A binder for this site on Cyclin-Q faces a mixed surface, where aromatic and aliphatic side chains lie among acids, bases and amides, mostly on helices. Covering such a surface means displacing water, and the chemical problem is to offer contacts that repay that cost.

The target sequence: MKDVIDVMELQRERNKRITPVDYRNLDFNGGFTPARFIFECGMKLQGQPLTLATAAILMHKFFKEVDQSKYDCFLIAASSLYLAGKVKDDPLKIRDIINVAHNTLHRGSSPLEIGDEYWSMRDAIVQAELLIMRVLKFEVSITHPHKYMLHYLRSMESWLGKEQWSQVPVARTSAAFLQDFHHDPSILDYQPQHVAVACISLALQCYGVRLPLIEDKDDETWYSVFVKDLQKDKHWEIMEKIMDTYNKEPETA

The starting design, a helical minibinder of 63 residues: MLSAAEKYLRLMRWILQLLKRDGGSGEEIKKMAEVLMEEARERFPDDEPMLKRAEKILAEFMN

Computed backbone of the complex, before any changes:
């Protein structure tokens, strides 16, 4: 046995619960709309969770540098998936991306036949990929929170012991908060270790889990042994940003 | 800037909203509300204004 903590598997399971959305009726919403599109398309493409996370981050970085109204955000989202697949060595075939993106925007449509429209979409995706790389000055390597979250969760399991740990789904909830926070472009403003800590802290609060030294000692927090540069005000700020993500989710179709 | 009590009240409301949004049953919401209220009393035993606000928040979700 062993409740092996695998943040990526937990996120893969959550991806299976993504419900359809009619994207054509939604505004950009700070980047949430195209991020939602990335996760829906990425699930259909069976991309790995880090590939989907990378695509979201690359897209948010792109839109931080440009005027979003000058670009088709769904084209940029599809191209971000294509680029992320290359960056994470999880190659997603461009034909599959074209077909999935088309079907996700136009539900119930037949697959896009190879013809002028298909070649036009292929050319657009390739040009947008080059544009994304140029805007980001080819800095497309992303340090993700996932490995830090895994490390911290394993330590937490050790501190609580197997019986108490099995009673609360802290790992699953933390992984869900982390994935959902990738919809919010504000994730770019924080260090990946700090994001991982904030997600875990929220999960602990959801289940009333208390750790020795969390709340009652001056400047001692559960995370101080892992992260020495995270102040309590910044910690709360990130938690609040994660909480705010759930106020911005689009309604399902 | 926010007191610990105010932070806890925001967390309490948010947790209940999330559980309701994710399809939590009335029984699940009631159980979570009871856990959150017990924790509020443990963490802020002498803060009666906060505890009254916590009870109002819980009442919004107890149907």
């Amino acid at each position: 046995m062993k409740d092996v903590i695998d943040v990526m598997e937990l996120q893969r399971e959550r991806n299976k619960r993504i419900t359809p959305v009619d994207y054509r009726n939604l505004d950009f919403n700070g980047g949430f709309t195209p991020a939602r599109f990335i996760f829906e398309c990425g699930m259909k493409l069976q991309g790995q969770p880090l590939t989907l996370a990378t695509a979201a981050i690359l897209m948010h970085k792109f839109f931080k540098e440009v005027d979003q109204s000058k670009y088709d955000c769904f084209l940029i989202a599809a191209s971000s998936l294509y680029l992320a697949g290359k960056v994470k060595d999880d190659p997603l075939k461009i034909r599959d991306i074209i077909n999935v993106a088309h079907n996700t925007l136009h539900r119930g449509s037949s697959p896009l036949e190879i013809g002028d429209e298909y070649w036009s979409m292929r050319d657009a995706i390739v040009q947008a990929e080059l544009l994304i790389m140029r805007v980001l000055k080819f800095e497309v390597s992303i340090t993700h929170p996932h490995k830090y979250m895994l490390h911290y969760l394993r330590s937490m399991e050790s501190w609580l012991g197997k019986e108490q740990w099995s009673q609360v789904p802290v790992a699953r909830t933390s992984a869900a908060f982390l994935q959902d926070f990738h919809h919010d472009p504000s994730i770019l403003d924080y260090q990946p270790q700090h994001v991982a800590v904030a997600c875990i802290s929220l999960a602990l609060q959801c289940y009333g889990v208390r750790l020795p030294l969390i709340e009652d000692k001056d400047d001692e927090t559960w995370y101080s042994v892992f992260v020495k540069d995270l102040q309590k005000d910044k910690h709360w700020e990130i938690m609040e940003k994660i909480m705010d993500t759930y106020n911005k989710e689009p309604e399902t179709a | 800037m926010l007191s610990a009590a105010e932070k806890y009240l925001r967390l309490m409301r948010w947790i209940l909203q999330l559980l309701k949004r994710d399809g939590g049953s009335g029984e699940e919401i009631k159980k979570m509300a009871e856990v959150l209220m017990e924790e509020a009393r443990e963490r802020f035993p002498d803060d009666e204004p906060m505890l009254k606000r916590a009870e109002k928040i819980l009442a919004e979700f107890m149907n």

All structures and outcomes here are computed by a structural model, so they are plausible but untested by experiment. Each mutant is compared with its parent, the best design so far, and mutations are always in the binder.

Problem: In the binder's first helix, Lys7 lies against target Trp236 and Ile15 against target Cys206. In its second, Arg43 sits near the like-charged target Arg210. What follows from mutating lysine 7 to leucine, isoleucine 15 to glycine and arginine 43 to asparagine?

Solution: The mutations are predicted to destabilize the complex greatly, and no reliable binding arrangement emerges. Glycine removes a nonpolar side chain and tends to loosen helices, which may contribute.

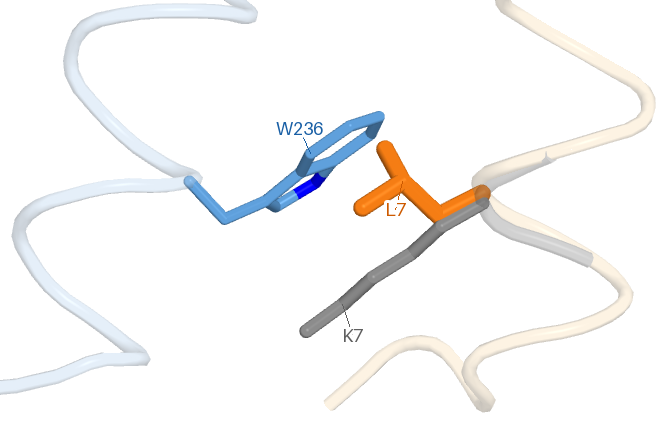
Lysine 7 to leucine, overlaid on the parent's pose near target Trp236, with the old side chain gray, the new one orange and target residues blue. Only one of the repeated predictions is pictured each time, with dashes for its possible hydrogen bonds; the text follows the consensus of the predictions, so the two can differ.

Problem: Binder Leu2, in the opening loop, touches target Trp236. So does binder Arg10, which also forms a salt bridge with target Glu240, while binder Leu11 nestles among target Gln205, Trp236 and Met243. What happens on changing leucine 2 to tyrosine, arginine 10 to glutamine and leucine 11 to phenylalanine?

Solution: A large destabilization is predicted, and the binder cannot be placed with confidence. Glutamine cannot keep the salt bridge, and either new ring may crowd its neighbors.

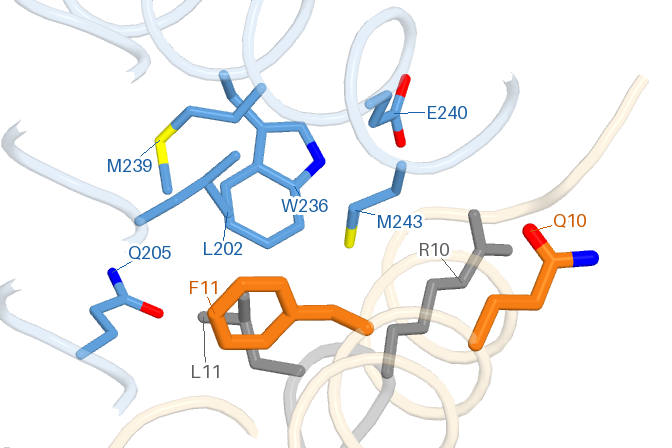
Leucine 11 to phenylalanine and arginine 10 to glutamine, with target Gln205, Trp236, Glu240 and Met243.

Problem: Binder Leu2, Lys7 and Leu11 all contact target Trp236. How does the complex respond to leucine 2 to isoleucine, lysine 7 to alanine and leucine 11 to phenylalanine?

Solution: It is predicted to be far less stable, with no dependable pose. Binder Arg10 is intact this time, so disturbed packing around the target tryptophan is a plausible cause.

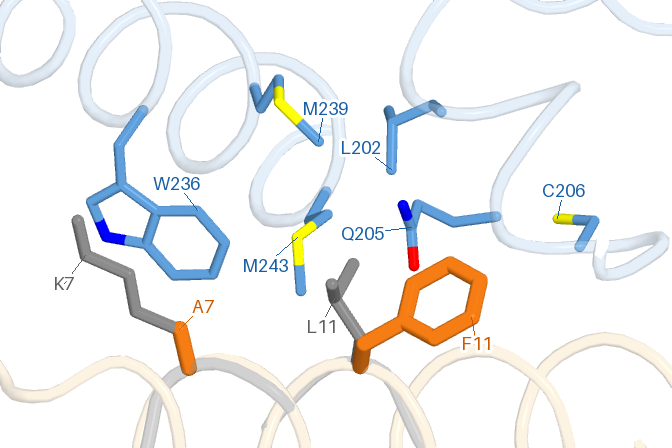
Leucine 11 to phenylalanine and lysine 7 to alanine, overlaid on the parent's pose beside target Gln205, Trp236 and Met243.

Problem: Binder Leu2 and Arg10 touch target Trp236, and salt bridges join binder Arg10 to target Glu240 and binder Glu42 to target Arg210. What comes of leucine 2 to tyrosine, arginine 10 to glutamine and glutamate 42 to aspartate?

Solution: These changes are predicted to destabilize the complex severely, leaving the pose uncertain. Both salt bridges may suffer, since glutamine has no charge and aspartate has less reach.

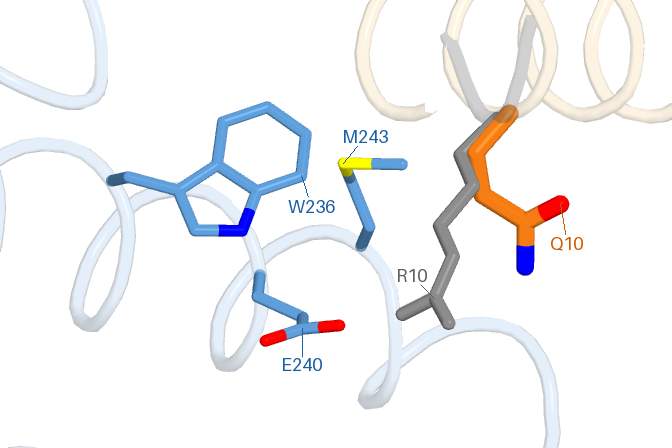
Arginine 10 to glutamine, overlaid on the parent's pose near target Trp236, Glu240 and Met243.

Problem: Binder Leu11 meets target Gln205, Trp236 and Met243. Binder Arg21 rests on target Tyr246 and pairs with target Glu249, near target Arg14, while binder Glu39 grazes target Gly208 and Arg210. What about leucine 11 to valine, arginine 21 to threonine and glutamate 39 to aspartate?

Solution: Predicted stability falls sharply, and no trustworthy pose results. Every replacement is shorter, so the side chains may fall short of their partners.

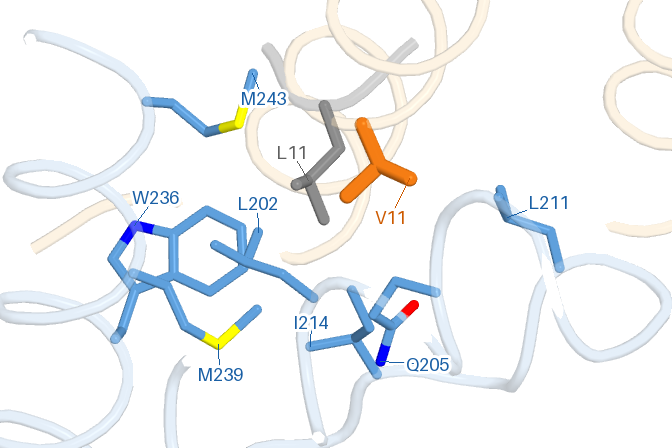
Leucine 11 to valine, among target Leu202, Gln205, Trp236 and Met243.

Problem: Binder Leu2 touches target Trp236, and binder Arg21 engages target Tyr246 and Glu249. What is the effect of leucine 2 to tryptophan with arginine 21 to glutamate?

Solution: The pair is predicted to destabilize the complex. Binder Trp2 only brushes target Trp236 and Glu240, and binder Glu21 has no lasting partner, perhaps because target Glu249 repels it. Gains elsewhere, including a salt bridge from binder Arg10 to target Asp244, apparently do not compensate.

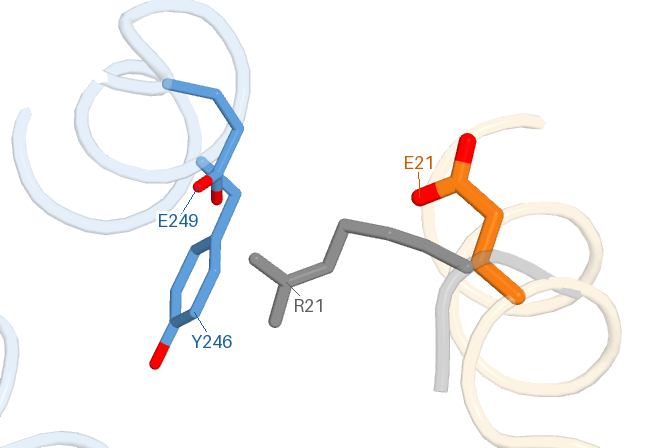
Arginine 21 to glutamate, beside target Tyr246 and Glu249.

Problem: Binder Leu11 adjoins target Trp236, binder Arg21 pairs with target Glu249, and binder Glu39 skims target Arg210. How do leucine 11 to phenylalanine, arginine 21 to methionine and glutamate 39 to aspartate fare?

Solution: The prediction is a heavily destabilized complex with no settled pose. Every mutant carrying Phe11 fares badly, which suggests limited room, although that mutation never appears alone.

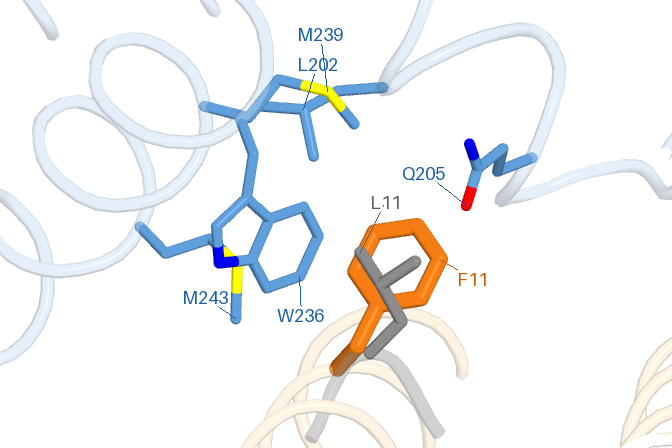
Leucine 11 to phenylalanine, among target Gln205, Trp236, Met239 and Met243.

Problem: On the binder's second helix, Glu39 grazes target Gly208 and Arg210, and Glu42 pairs with that arginine. What results from glutamate 39 to serine and glutamate 42 to valine?

Solution: Predicted stability is essentially unchanged, and the parent stays. Binder Ser39 still grazes target Gly208, while binder Val42 makes no persistent contact. The lost salt bridge seems to contribute little, possibly because water competes for its charges.

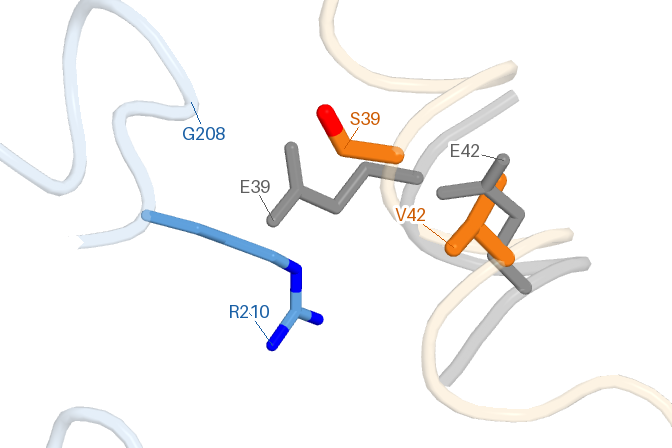
Glutamate 39 to serine and glutamate 42 to valine, near target Gly208 and Arg210.

Problem: Binder Trp14 sits among target Phe177, Leu202, Met243 and Tyr246, hydrogen-bonding to the Met243 backbone. Binder Leu19 has no regular partner. What follows from tryptophan 14 to phenylalanine and leucine 19 to tyrosine?

Solution: Together they are predicted to stabilize the complex, and this mutant becomes the parent. Binder Phe14 keeps the same neighbors without the hydrogen bond, binder Tyr19 lightly touches target Tyr207, and binder Arg10 gains a salt bridge to target Asp244. The smaller ring may seat the helix better, but neither mutation can be credited separately.

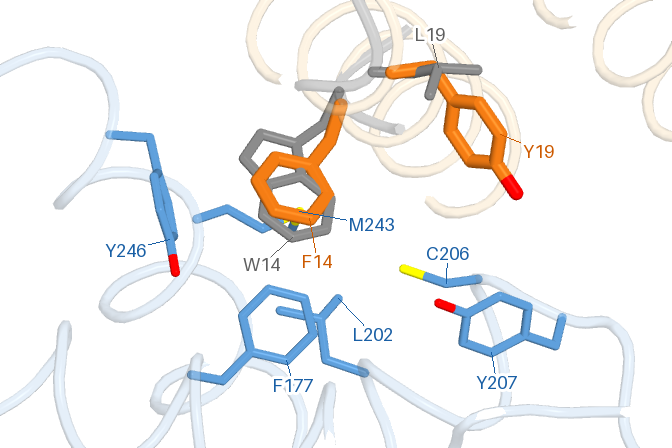
Tryptophan 14 to phenylalanine and leucine 19 to tyrosine, with target Phe177, Leu202, Tyr207, Met243 and Tyr246.

Problem: Binder Phe14 occupies that nonpolar pocket, binder Leu18 contacts target Phe177, and binder Arg43 skims target Gln205 and Arg210. What happens with phenylalanine 14 to methionine, leucine 18 to phenylalanine and arginine 43 to methionine?

Solution: Strong destabilization is predicted, and the binder finds no convincing placement. Positions 14 and 18 remain nonpolar, so shape probably matters as well as hydrophobicity.

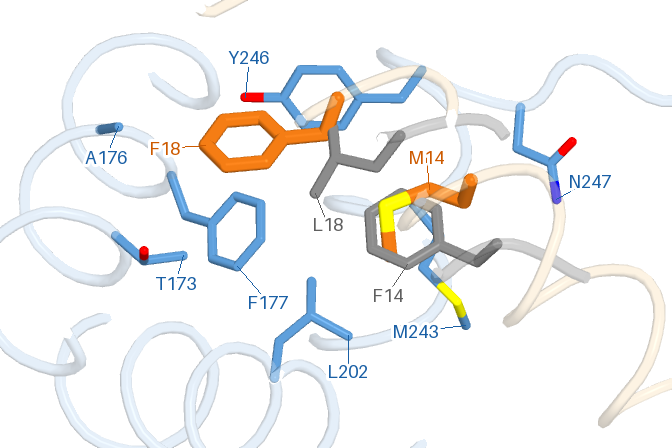
Phenylalanine 14 to methionine and leucine 18 to phenylalanine, with target Phe177, Leu202, Met243 and Tyr246.

Problem: Binder Lys7 touches target Trp236, binder Ile15 touches target Cys206, and binder Asp22 lacks a consistent contact. What comes of lysine 7 to glutamine, isoleucine 15 to valine and aspartate 22 to alanine?

Solution: The complex is predicted to be stabilized, and all three mutations pass into the new parent. Binder Gln7 keeps target Trp236, binder Val15 meets target Gln205 and Cys206, and binder Ala22 reaches target Leu10. Binder Leu11 adds target Met239, binder Tyr19 adds target Ile5 and Val7, and binder Arg21 is no longer close to target Arg14. Smaller, uncharged side chains may collectively let the helix settle more snugly.

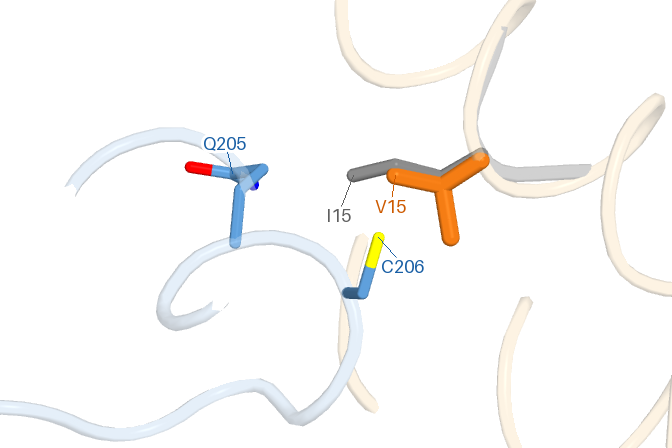
Isoleucine 15 to valine, with the old binder overlaid on the new pose beside target Gln205 and Cys206.

Problem: Binder Arg10 lies along target Trp236 and pairs with target Glu240 and Asp244, while binder Met32, in the second helix, touches target Cys206. What do arginine 10 to tyrosine and methionine 32 to phenylalanine do?

Solution: They are predicted to destabilize the complex greatly. Binder Tyr10 contacts target Trp236 and Met243, and binder Phe32 keeps target Cys206. Losing the salt bridges is a likely cause, though bulk at position 32 could also matter.

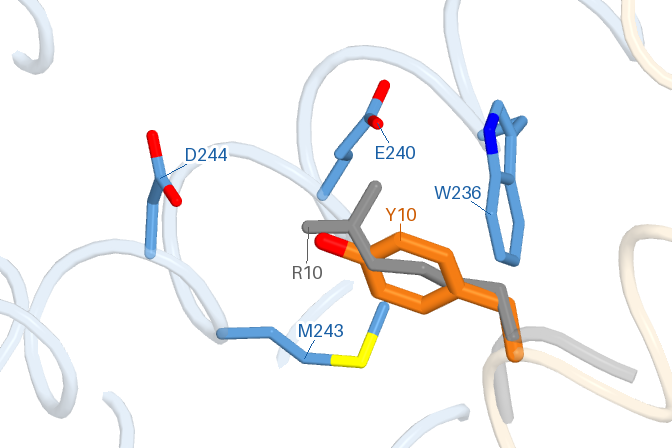
Arginine 10 to tyrosine, with target Trp236, Glu240, Met243 and Asp244.

Problem: Binder Arg10 pairs with those same target acids, binder Val35 grazes target Gly208, and binder Lys52, in the third helix, has no target partner. What about arginine 10 to lysine, valine 35 to isoleucine and lysine 52 to arginine?

Solution: The mutations are predicted to leave stability about the same, so the parent is kept. Binder Lys10 touches target Trp236 and Met243 and retains the bridge to target Glu240, while contacts at the other two positions are unchanged. A positive charge reaching Glu240 appears sufficient here.

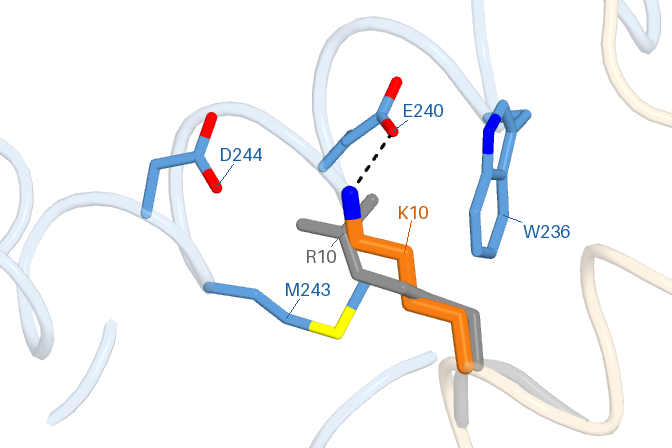
Arginine 10 to lysine, with target Trp236, Glu240, Met243 and Asp244.

Problem: Binder Gln7 touches target Trp236, binder Lys31 lies near the like-charged target Lys2, and binder Leu36 brushes target Gln205. How do glutamine 7 to alanine, lysine 31 to valine and leucine 36 to isoleucine fare?

Solution: A much less stable complex is predicted. Binder Ala7 keeps target Trp236, binder Val31 meets target Asp3 and Ile5, and binder Ile36 loses touch. Binder Met32 leaves target Cys206 for target Val4 and Ile5. That shift may be costly, but the contacts offer no clear explanation.

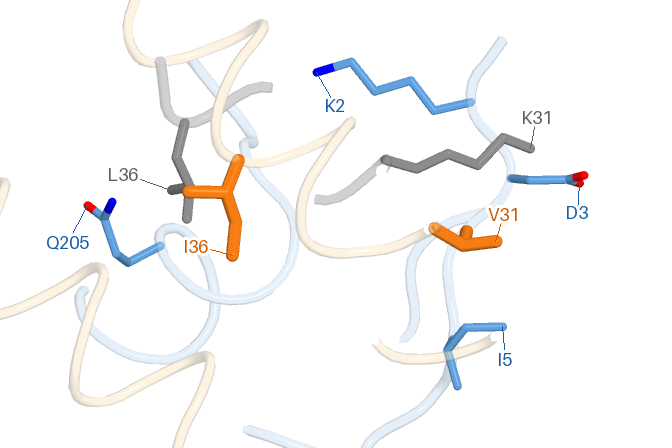
Lysine 31 to valine and leucine 36 to isoleucine, with target Lys2, Asp3, Ile5 and Gln205.

Problem: Binder Leu11 contacts target Gln205, Trp236, Met239 and Met243, binder Leu18 contacts target Val7, Met8 and Phe177, and binder Glu42 pairs with target Arg210. What follows from leucine 11 to methionine, leucine 18 to phenylalanine and glutamate 42 to methionine?

Solution: This set is predicted to destabilize the complex strongly. Binder Met11 trades target Met243 for Leu202, binder Phe18 leaves target Val7 and Met8 for Thr173, Cys206 and Tyr207, and binder Met42 rests against target Arg210. Binder Leu2 and Tyr19 also lose contacts, suggesting a displaced helix.

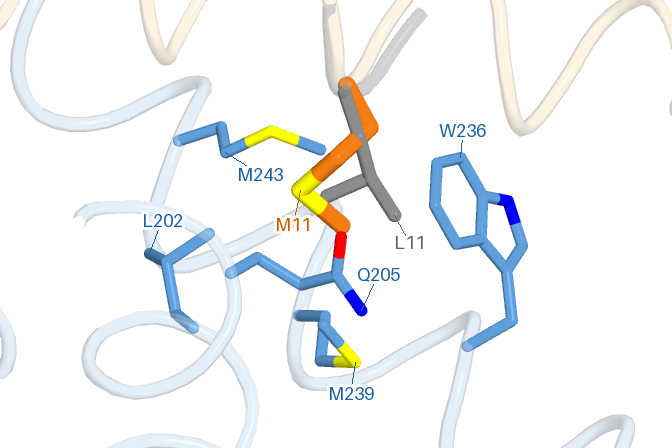
Leucine 11 to methionine, among target Leu202, Gln205, Trp236, Met239 and Met243.

Problem: Binder Phe14 fills the pocket by target Phe177, binder Arg21 bonds to the target Tyr246 backbone and pairs with target Glu249, and binder Leu36 brushes target Gln205. What results from phenylalanine 14 to tryptophan, arginine 21 to glutamate and leucine 36 to valine?

Solution: Predicted stability drops steeply. Binder Trp14 regains its hydrogen bond to target Met243, but binder Glu21 holds only target Arg14, through its own backbone. Binder Val36 makes no lasting contact, and binder Met32 loses target Cys206. The restored bond probably cannot offset these losses.

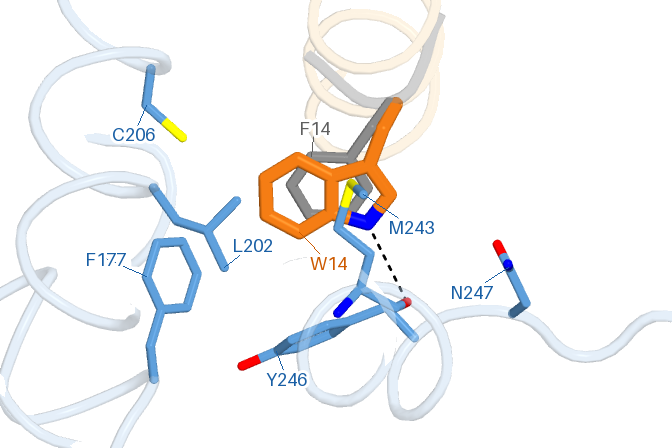
Phenylalanine 14 to tryptophan, among target Phe177, Leu202, Cys206, Met243 and Tyr246.

Problem: Binder Leu18 touches target Val7, Met8 and Phe177, and binder Glu42 pairs with target Arg210. What is the effect of leucine 18 to phenylalanine with glutamate 42 to lysine?

Solution: The two are predicted to destabilize the complex severely. Binder Phe18 contacts target Thr173, Phe177 and Cys206, binder Tyr19 loses target Ile5 and Val7, and binder Leu11 loses target Met239. The ring may disrupt the helix's fit, although repulsion between binder Lys42 and target Arg210 could share the blame.

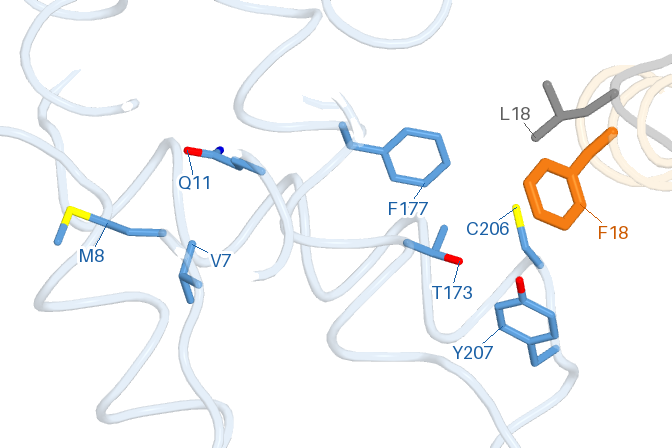
Leucine 18 to phenylalanine, with target Val7, Met8, Thr173, Phe177 and Cys206.

The best design overall carries lysine 7 to glutamine, tryptophan 14 to phenylalanine, isoleucine 15 to valine, leucine 19 to tyrosine and aspartate 22 to alanine. Its interface is modelled with confidence, and its complex is predicted to be far more stable than the starting one.

Its sequence: MLSAAEQYLRLMRFVLQLYKRAGGSGEEIKKMAEVLMEEARERFPDDEPMLKRAEKILAEFMN

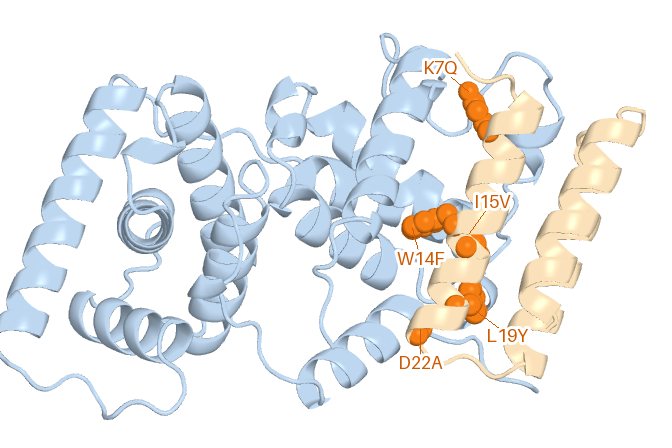
The whole final complex, with the target pale blue, the binder pale orange and side chains that differ from the start as orange spheres.

The predictions favor a binder whose first helix carries the interface with closely fitted nonpolar side chains: Leu11 by target Trp236 and Met243, Phe14 by target Phe177 and Tyr246, Val15 by target Cys206, and Leu18, Tyr19 and Ala22 against the target's N-terminal segment. They also favor positive charges on either side of this stripe, with arginine or lysine at binder position 10 for target Glu240 and arginine at 21 for target Glu249. The binder's acids at 39 and 42 appear dispensable.

Because mutations come in groups, the warnings are inferences. The predictions disfavor replacing binder Leu11, and they disfavor methionine at 14, glycine at 15, phenylalanine at 18, and removing the positive charge at 10 or 21.